Designing a nanobody against a clostridial thioredoxin family protein

The target is a thioredoxin family protein from Clostridia. The site is a largely nonpolar patch formed by a short helix and the loops beside it, and the binder is a 116-residue nanobody. The structures here are modelled rather than measured, so read every effect on binding as a prediction.

Target sequence: MALFGFGKKKEGATKPACACSCGCSAPEVDAATPTQGCCQGQGRWTIKVLGTGCASCHKLLEHTQAAVSQMGLDAQVEYVQDMAQIAGYGVMSLPALVVNDQVVSTGKVLKPAEVEAMLRNLGC

Starting nanobody: QLQLVESGGGLVQAGGSLRLSCTASGSTLLWGWFRQGPGKEREFVAVIIVDSGRTYYVDSVKGRFTISRDNAKNTLYLQMNSLKSEDTAVYYCAAMDAYNLHRAYWGKGTRVTVSS

Predicted complex (target, then binder):
């Protein structure tokens, strides 16, 4: 897969690529919206919030869940607190947001609208 | 305020070795190396978790680069062996402060040039 804006996926790399062709849709995504269609194509988005349990980290998790819900996106949102896993992503500040193995934000608490915009830019 | 100072960069022939150093002015939780090649975005190279000593590397350097730490000197090292032309970059030391996890701290960088 040639991913949009970045290279092919790399284990432990800080910049996995993402590209999408039209025609993908999440199963229970409401039928009124599949016209945009195109994103990862092959199923669910994997979204991880990296954090140590601080208030800012929980807030980014809540905002990410809200954005996913508002978009009707078929995504698994996971909260990762284990420092060994966090270090494997090569981030140097928390909270961090990882989308389909790509680190897309560090050290910021994105608002739900900002998370939505970022996810739209990564999907088709 | 955590300060990081790198040294050890230089010009080296392909197949050669260099050792980079980074001295920190304070405590670190994660401590590592990033690099930025000409016309490329900065990329992760290696990191050590200070408390446990666990290390992680980008795949392209595994087996060739070794990250290590001297606690007494509060200094991080990157031993770079079997260097390739694609390793040419400015190498940056970076750290997560043990007391301010929201901030990343960066050195000014040290240039490594690998000639063929």
């Amino acid at each position: 897969m040639a991913l949009f804006g970045f290279g092919k996926k790399k284990e432990g790399a800080t910049k996995p690529a993402c590209a999408c062709s039209c025609g993908c849709s999440a199963p229970e995504v409401d039928a009124a919206t599949p016209t945009q269609g195109c994103c990862q194509g092959q199923g669910r988005w994997t979204i991880k919030v990296l954090g140590t349990g601080c208030a800012s980290c929980h807030k980014l998790l809540e905002h990410t869940q809200a954005a996913v819900s508002q978009m009707g996106l078929d995504a698994q949102v996971e909260y990762v607190q284990d420092m060994a896993q966090i270090a494997g992503y090569g981030v140097m500040s928390l909270p961090a947001l990882v989308v389909n193995d790509q680190v897309v934000s560090t050290g910021k608490v994105l608002k739900p609208a900002e998370v939505e915009a970022m996810l739209r830019n990564l999907g088709c | 305020q955590l300060q990081l100072v790198e040294s050890g960069g230089g010009l080296v022939q392909a197949g050669g070795s260099l050792r980079l150093s980074c001295t920190a002015s304070g405590s670190t939780l994660l401590w590592g190396w990033f690099r930025q090649g000409p016309g490329k975005e900065r990329e992760f190279v290696a990191v050590i978790i200070v408390d446990s000593g666990r290390t992680y590397y980008v795949d392209s350097v595994k087996g060739r680069f070794t990250i290590s730490r001297d606690n007494a000197k509060n200094t991080l090292y990157l031993q770079m062996n079997s260097l390739k032309s694609e390793d040419t970059a400015v190498y940056y030391c970076a750290a997560m402060d043990a007391y301010n996890l929201h901030r990343a701290y960066w050195g000014k960088g040290t240039r490594v040039t690998v000639s063929s």

Numbering is sequential along each chain, with no antibody scheme. At the start, binder L29, L30, V47, I49, R54 and Y56 cover the target's helix face of M83, A84, A87 and G88. In the following loop, target M92 lies among binder L30, F34, V47, A94, M96 and A104. Binder L101 and H102 hydrogen bond to the backbone of target L94. Each mutant is made from the best design so far, the incumbent, and compared with it.

The binder bearing D97S is predicted to stick to the target better than the starting design. Neither aspartate nor serine keeps a steady contact with the target, and binder L29 loses its packing against target M83. The change removes a negative charge, but the contacts don't explain the gain. This mutant becomes the incumbent.

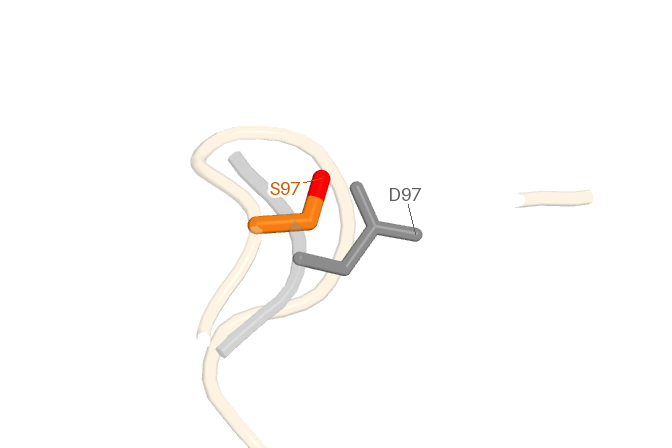
D97S, with the old side chain gray and the new one orange; target residues, blue in the close-ups, are too distant to be drawn here. Dashes in these pictures mark polar contacts in a single prediction; the text goes by what most predictions agree on, which may be fewer bonds.

By the model's reckoning, the mutant with W31E, G32S and R54T is a stronger binder than the incumbent. Binder G32 only grazes target M92, whereas serine packs against it, and binder M96 gains contact with target V91. Position 31 has no steady contact either way, and T54 gives up the arginine's faint touch on target A84. Filling a small gap beside M92 is a plausible reason, though G32S is never tested alone. All three changes carry forward.

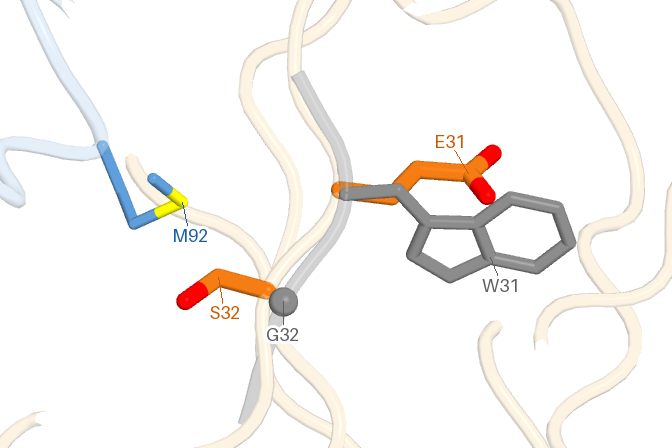
G32S and W31E, shown with target M92.

Mutant T54R behaves in the model as a binder equivalent to the incumbent. Restoring the arginine brings back just a glancing contact with target A84. That suggests the previous gain comes from position 31, position 32 or both. The incumbent keeps T54.

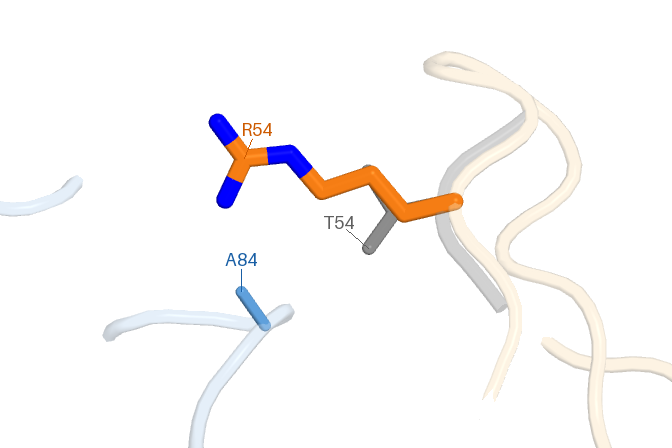
T54R, shown with target A84.

With A104V, the binder is expected to hold the target less well than the incumbent does. Both side chains rest against target M92, but binder M96 loses target V91. The branched valine may crowd a spot where alanine's methyl already fits, so A104 stays.

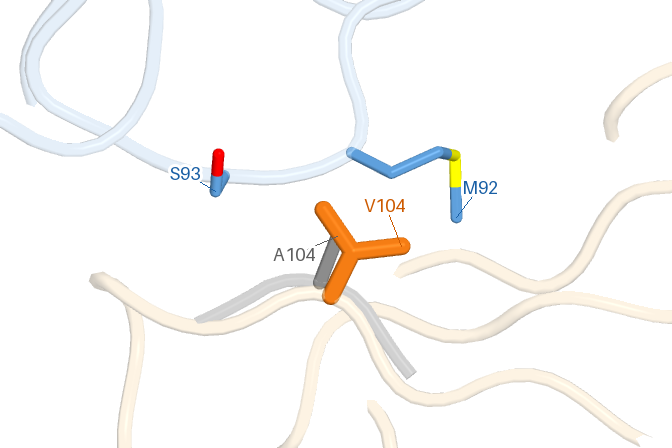
A104V, shown with target M92 and S93.

The model makes the A95W mutant a weaker binder than the incumbent. Alanine and tryptophan alike hardly reach target M92, so the big ring buys no new packing. It may disturb the nanobody's own structure, though the contacts don't show a cause. The change is dropped.

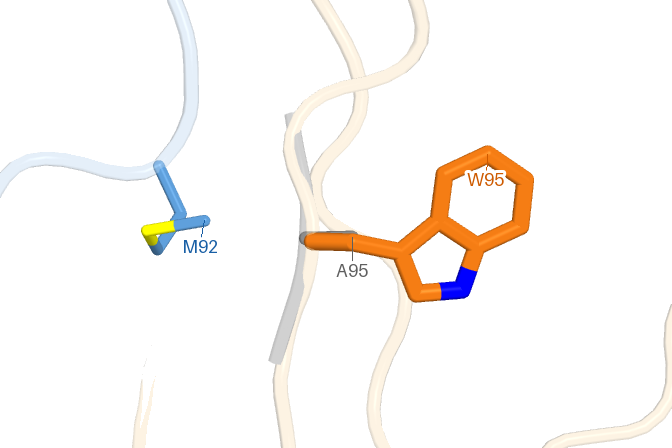
A95W, shown with target M92.

The mutant combining L30Y, I49F and L101Y comes out as a severely compromised binder in the prediction. Binder Y30 adds a hydrogen bond to the backbone of target V91 but loses target M83. F49 keeps the isoleucine's helix contacts, and Y101 keeps the leucine's contacts while adding packing on target L94. Elsewhere, binder W106 reaches target M92, while binder Y56 and M96 stop packing on target A84 and V91 respectively. Three new rings may distort a close fit despite the added contacts, but none can be blamed individually. None is kept.

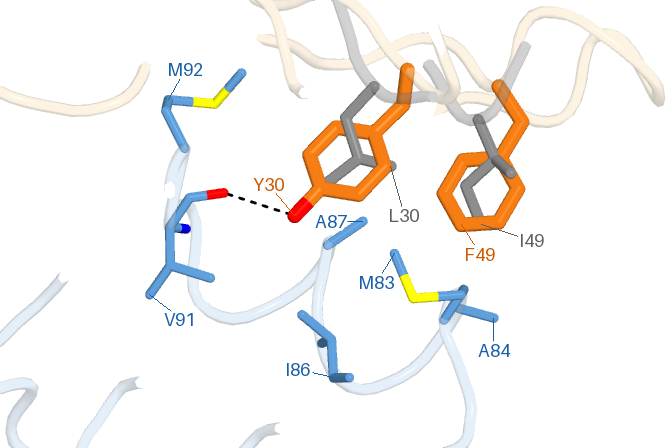
L30Y and I49F, shown with target M83, A84, I86, A87, V91 and M92.

The binder bearing A94W is predicted to stick far worse than the incumbent. Binder A94 lies directly against target M92, and with tryptophan there the model cannot place the nanobody reliably. The likely reason is that the ring takes the space the methionine needs. Alanine stays.

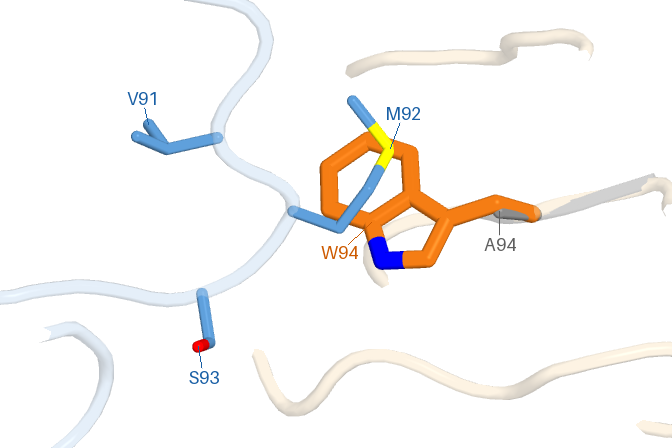
A94W laid onto the earlier design's pose, with target V91, M92 and S93.

As computed, the mutant with L30I, A94V and L101F is a much weaker binder than the incumbent. I30 and V94 keep their predecessors' partners, F101 adds target C54 to the existing contacts, and binder M96 loses target V91. Such modest differences hardly explain so large a drop. Isoleucine and valine both branch close to the backbone, which might fit poorly around target M92, but the effects can't be separated. The set is discarded.

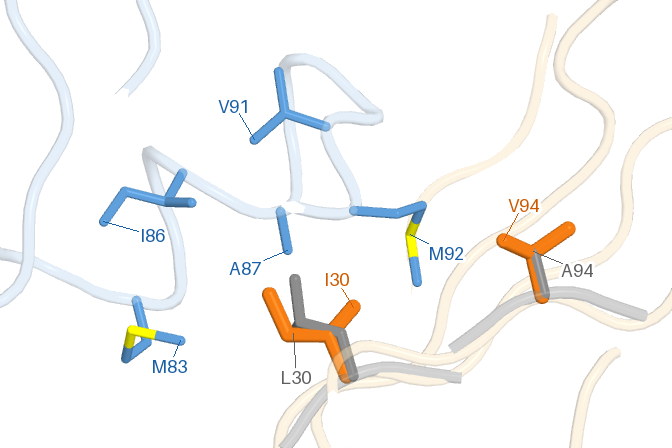
L30I and A94V, shown with target M83, I86, A87, V91 and M92.

The mutant carrying L30F, Y56F and A95R behaves as a poorer binder in the model. F30 keeps the leucine's contacts and adds target I86, while R95 only brushes target M92, as alanine does. F56 still covers target A84, A87 and G88, but without the hydroxyl it loses the hydrogen bond to the A84 backbone. That loss could matter, as could the extra bulk at 30 or 95. The incumbent stands.

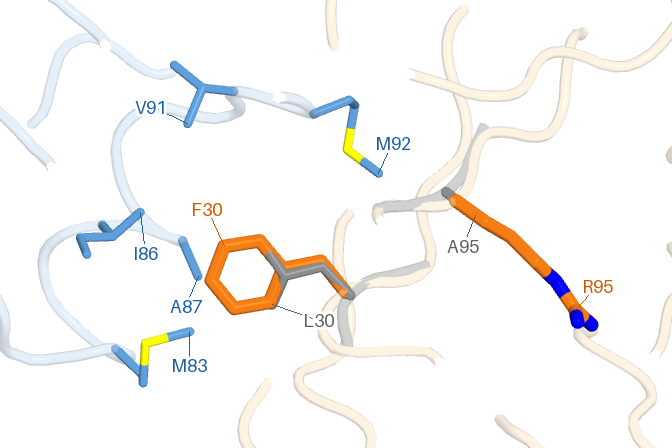
L30F and A95R, with the old binder laid onto the new pose beside target M83, I86, A87, V91 and M92.

With A95G, the binder is expected to stick about as well as the incumbent. Position 95 remains at the fringe of target M92, and binder L30 stops packing on that methionine with no evident net cost. Taken with the tryptophan result, this suggests that 95 tolerates shrinking better than growing. A95 is retained.

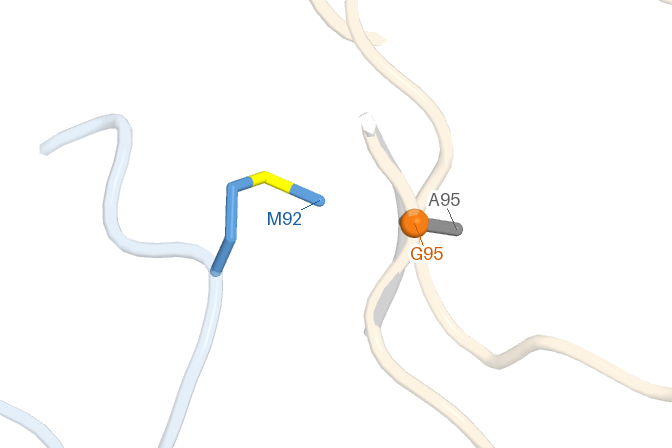
A95G, with the old binder laid onto the new pose beside target M92.

The model rates the mutant with L30F, S32K and R103Y a far weaker binder than the incumbent. Beforehand, binder L30 and S32 pack against target M92, and R103 skims target M92 and S93. The mutant has no dependable pose, so its contacts can't be read. A long, charged lysine beside the methionine is a reasonable suspect, but either other change could contribute. All are dropped.

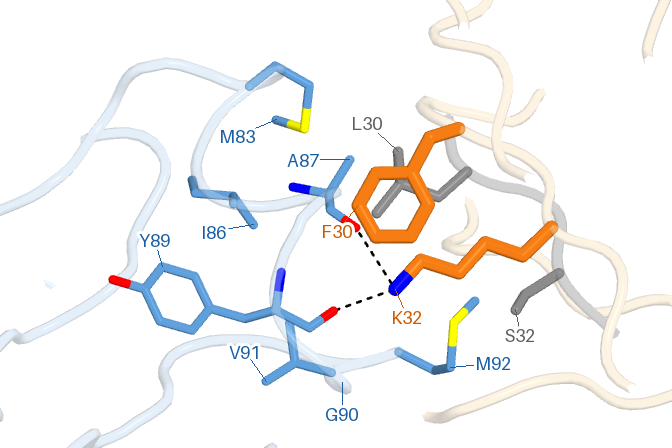
L30F and S32K, shown with target M83, I86, A87, Y89, G90, V91 and M92.

Mutant L30N is predicted to be a badly compromised binder. Leucine bridges target M83 and A87 on the helix and M92 in the loop, whereas asparagine only grazes these and V91. New packing by binder L29 on target M83 and binder L101 on target L94 does not make up for it. The two side chains are of similar shape, so this points to a need for nonpolar surface at 30. Leucine stays.

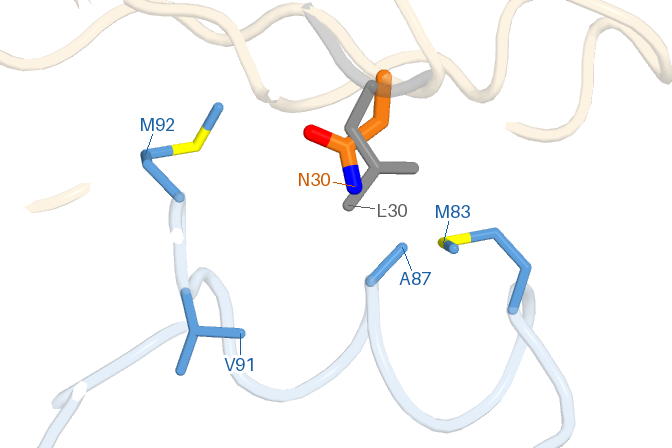
L30N, with the old binder laid onto the new pose beside target M83, A87, V91 and M92.

The binder bearing I49L holds the target about as well as the incumbent in the model. Leucine keeps target M83 and A84 and loses A87, so this part of the helix seems to accept either aliphatic shape. The incumbent keeps I49.

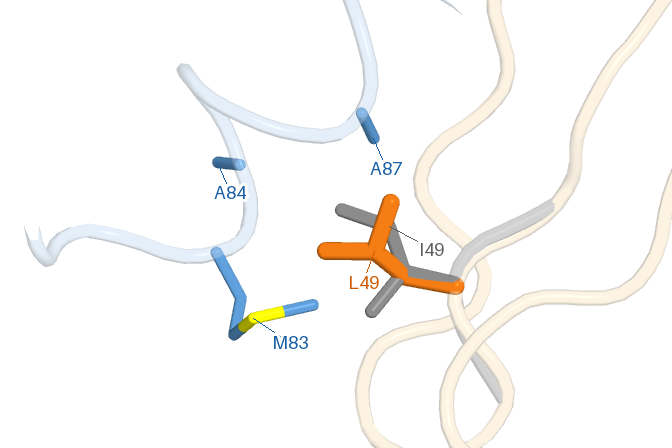
I49L, with the old binder laid onto the new pose beside target M83, A84 and A87.

By the model's reckoning, M96S gives a much weaker binder than the incumbent. The binder's methionine lies along target V91, M92, S93 and L94. Serine reaches only M92, packing on it and hydrogen bonding to its backbone. The pose shifts, and binder L30 loses target A87 and M92. Apparently a hydrogen bond cannot replace a long, flexible side chain that covers the loop, and the change is dropped.

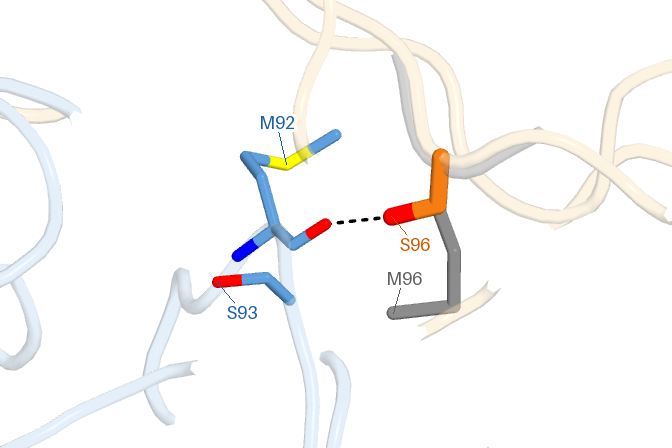
M96S, with the old binder laid onto the new pose beside target M92 and S93.

Mutant R103W behaves as a severely impaired binder in the prediction. The arginine has only marginal contact with target M92 and S93, yet the mutant cannot be placed with confidence, so direct contacts don't explain the loss. R103 may support the shape of its own loop in a way that an aromatic residue cannot, which would also fit the mutant containing R103Y. Arginine stays.

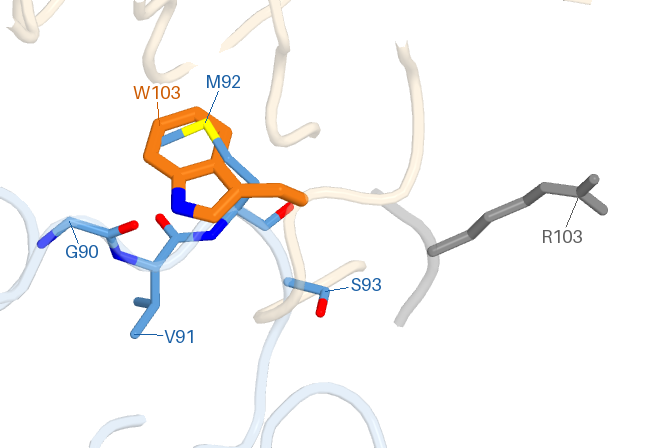
R103W laid onto the earlier design's pose, with target G90, V91, M92 and S93.

The binder bearing V47P is predicted to stick better than the incumbent. Proline rests on target A87 just as valine does, and binder M96 loses target V91. That same loss appears in several weaker mutants, so it is unlikely to explain them by itself. Proline may stiffen the local backbone helpfully, but the contacts show no reason for the gain. The change is kept.

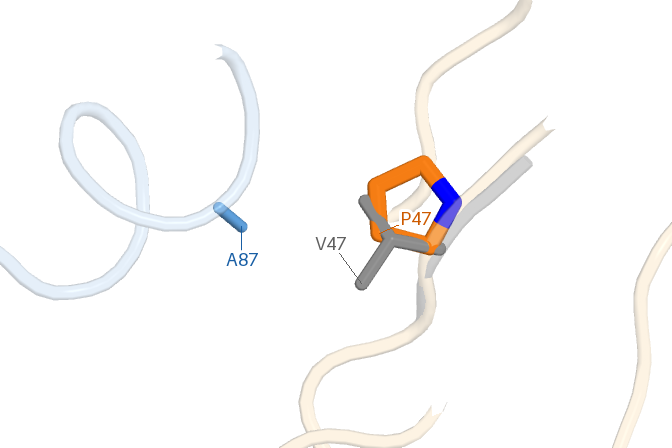
V47P, with the old binder laid onto the new pose beside target A87.

The best design overall carries W31E, G32S, V47P, R54T and D97S. It is predicted to bind far better than the start, and its interface is modelled with confidence.

Final nanobody: QLQLVESGGGLVQAGGSLRLSCTASGSTLLESWFRQGPGKEREFVAPIIVDSGTTYYVDSVKGRFTISRDNAKNTLYLQMNSLKSEDTAVYYCAAMSAYNLHRAYWGKGTRVTVSS

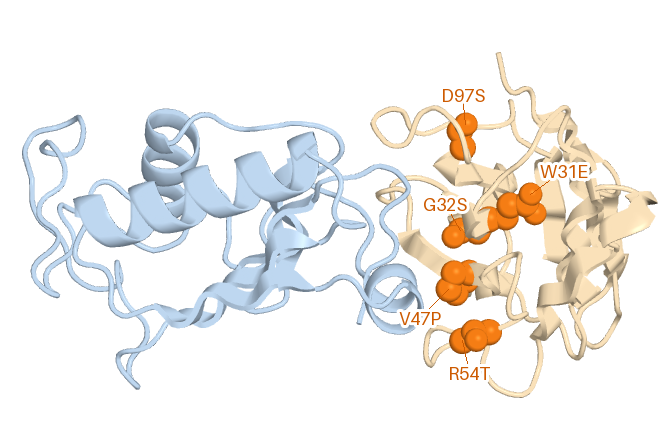
The whole final complex, with the target pale blue, the binder pale orange and the side chains that differ from the start as orange spheres.

In this model, binder E41 also forms a salt bridge with target K8, and binder R42 and F44 lie against target F4 and G90 respectively. No mutant tests those positions.

What the predictions favor is a snug, mostly nonpolar pocket for target M92, built from binder L30, S32, F34, A94, M96 and A104. They prefer leucine at 30, the long methionine at 96, and small side chains at 32, 94 and 104. On the target helix they favor proline at binder 47, accept isoleucine or leucine at 49, and are consistent with keeping Y56 and its hydrogen bond. The backbone pairing of binder L101 with target L94 persists in the best design. Away from the close contacts, they favor S97 over aspartate, arginine at 103 and a small residue at 95. They argue against short polar replacements at 30 or 96, and against added bulk around target M92, even when it brings new contacts.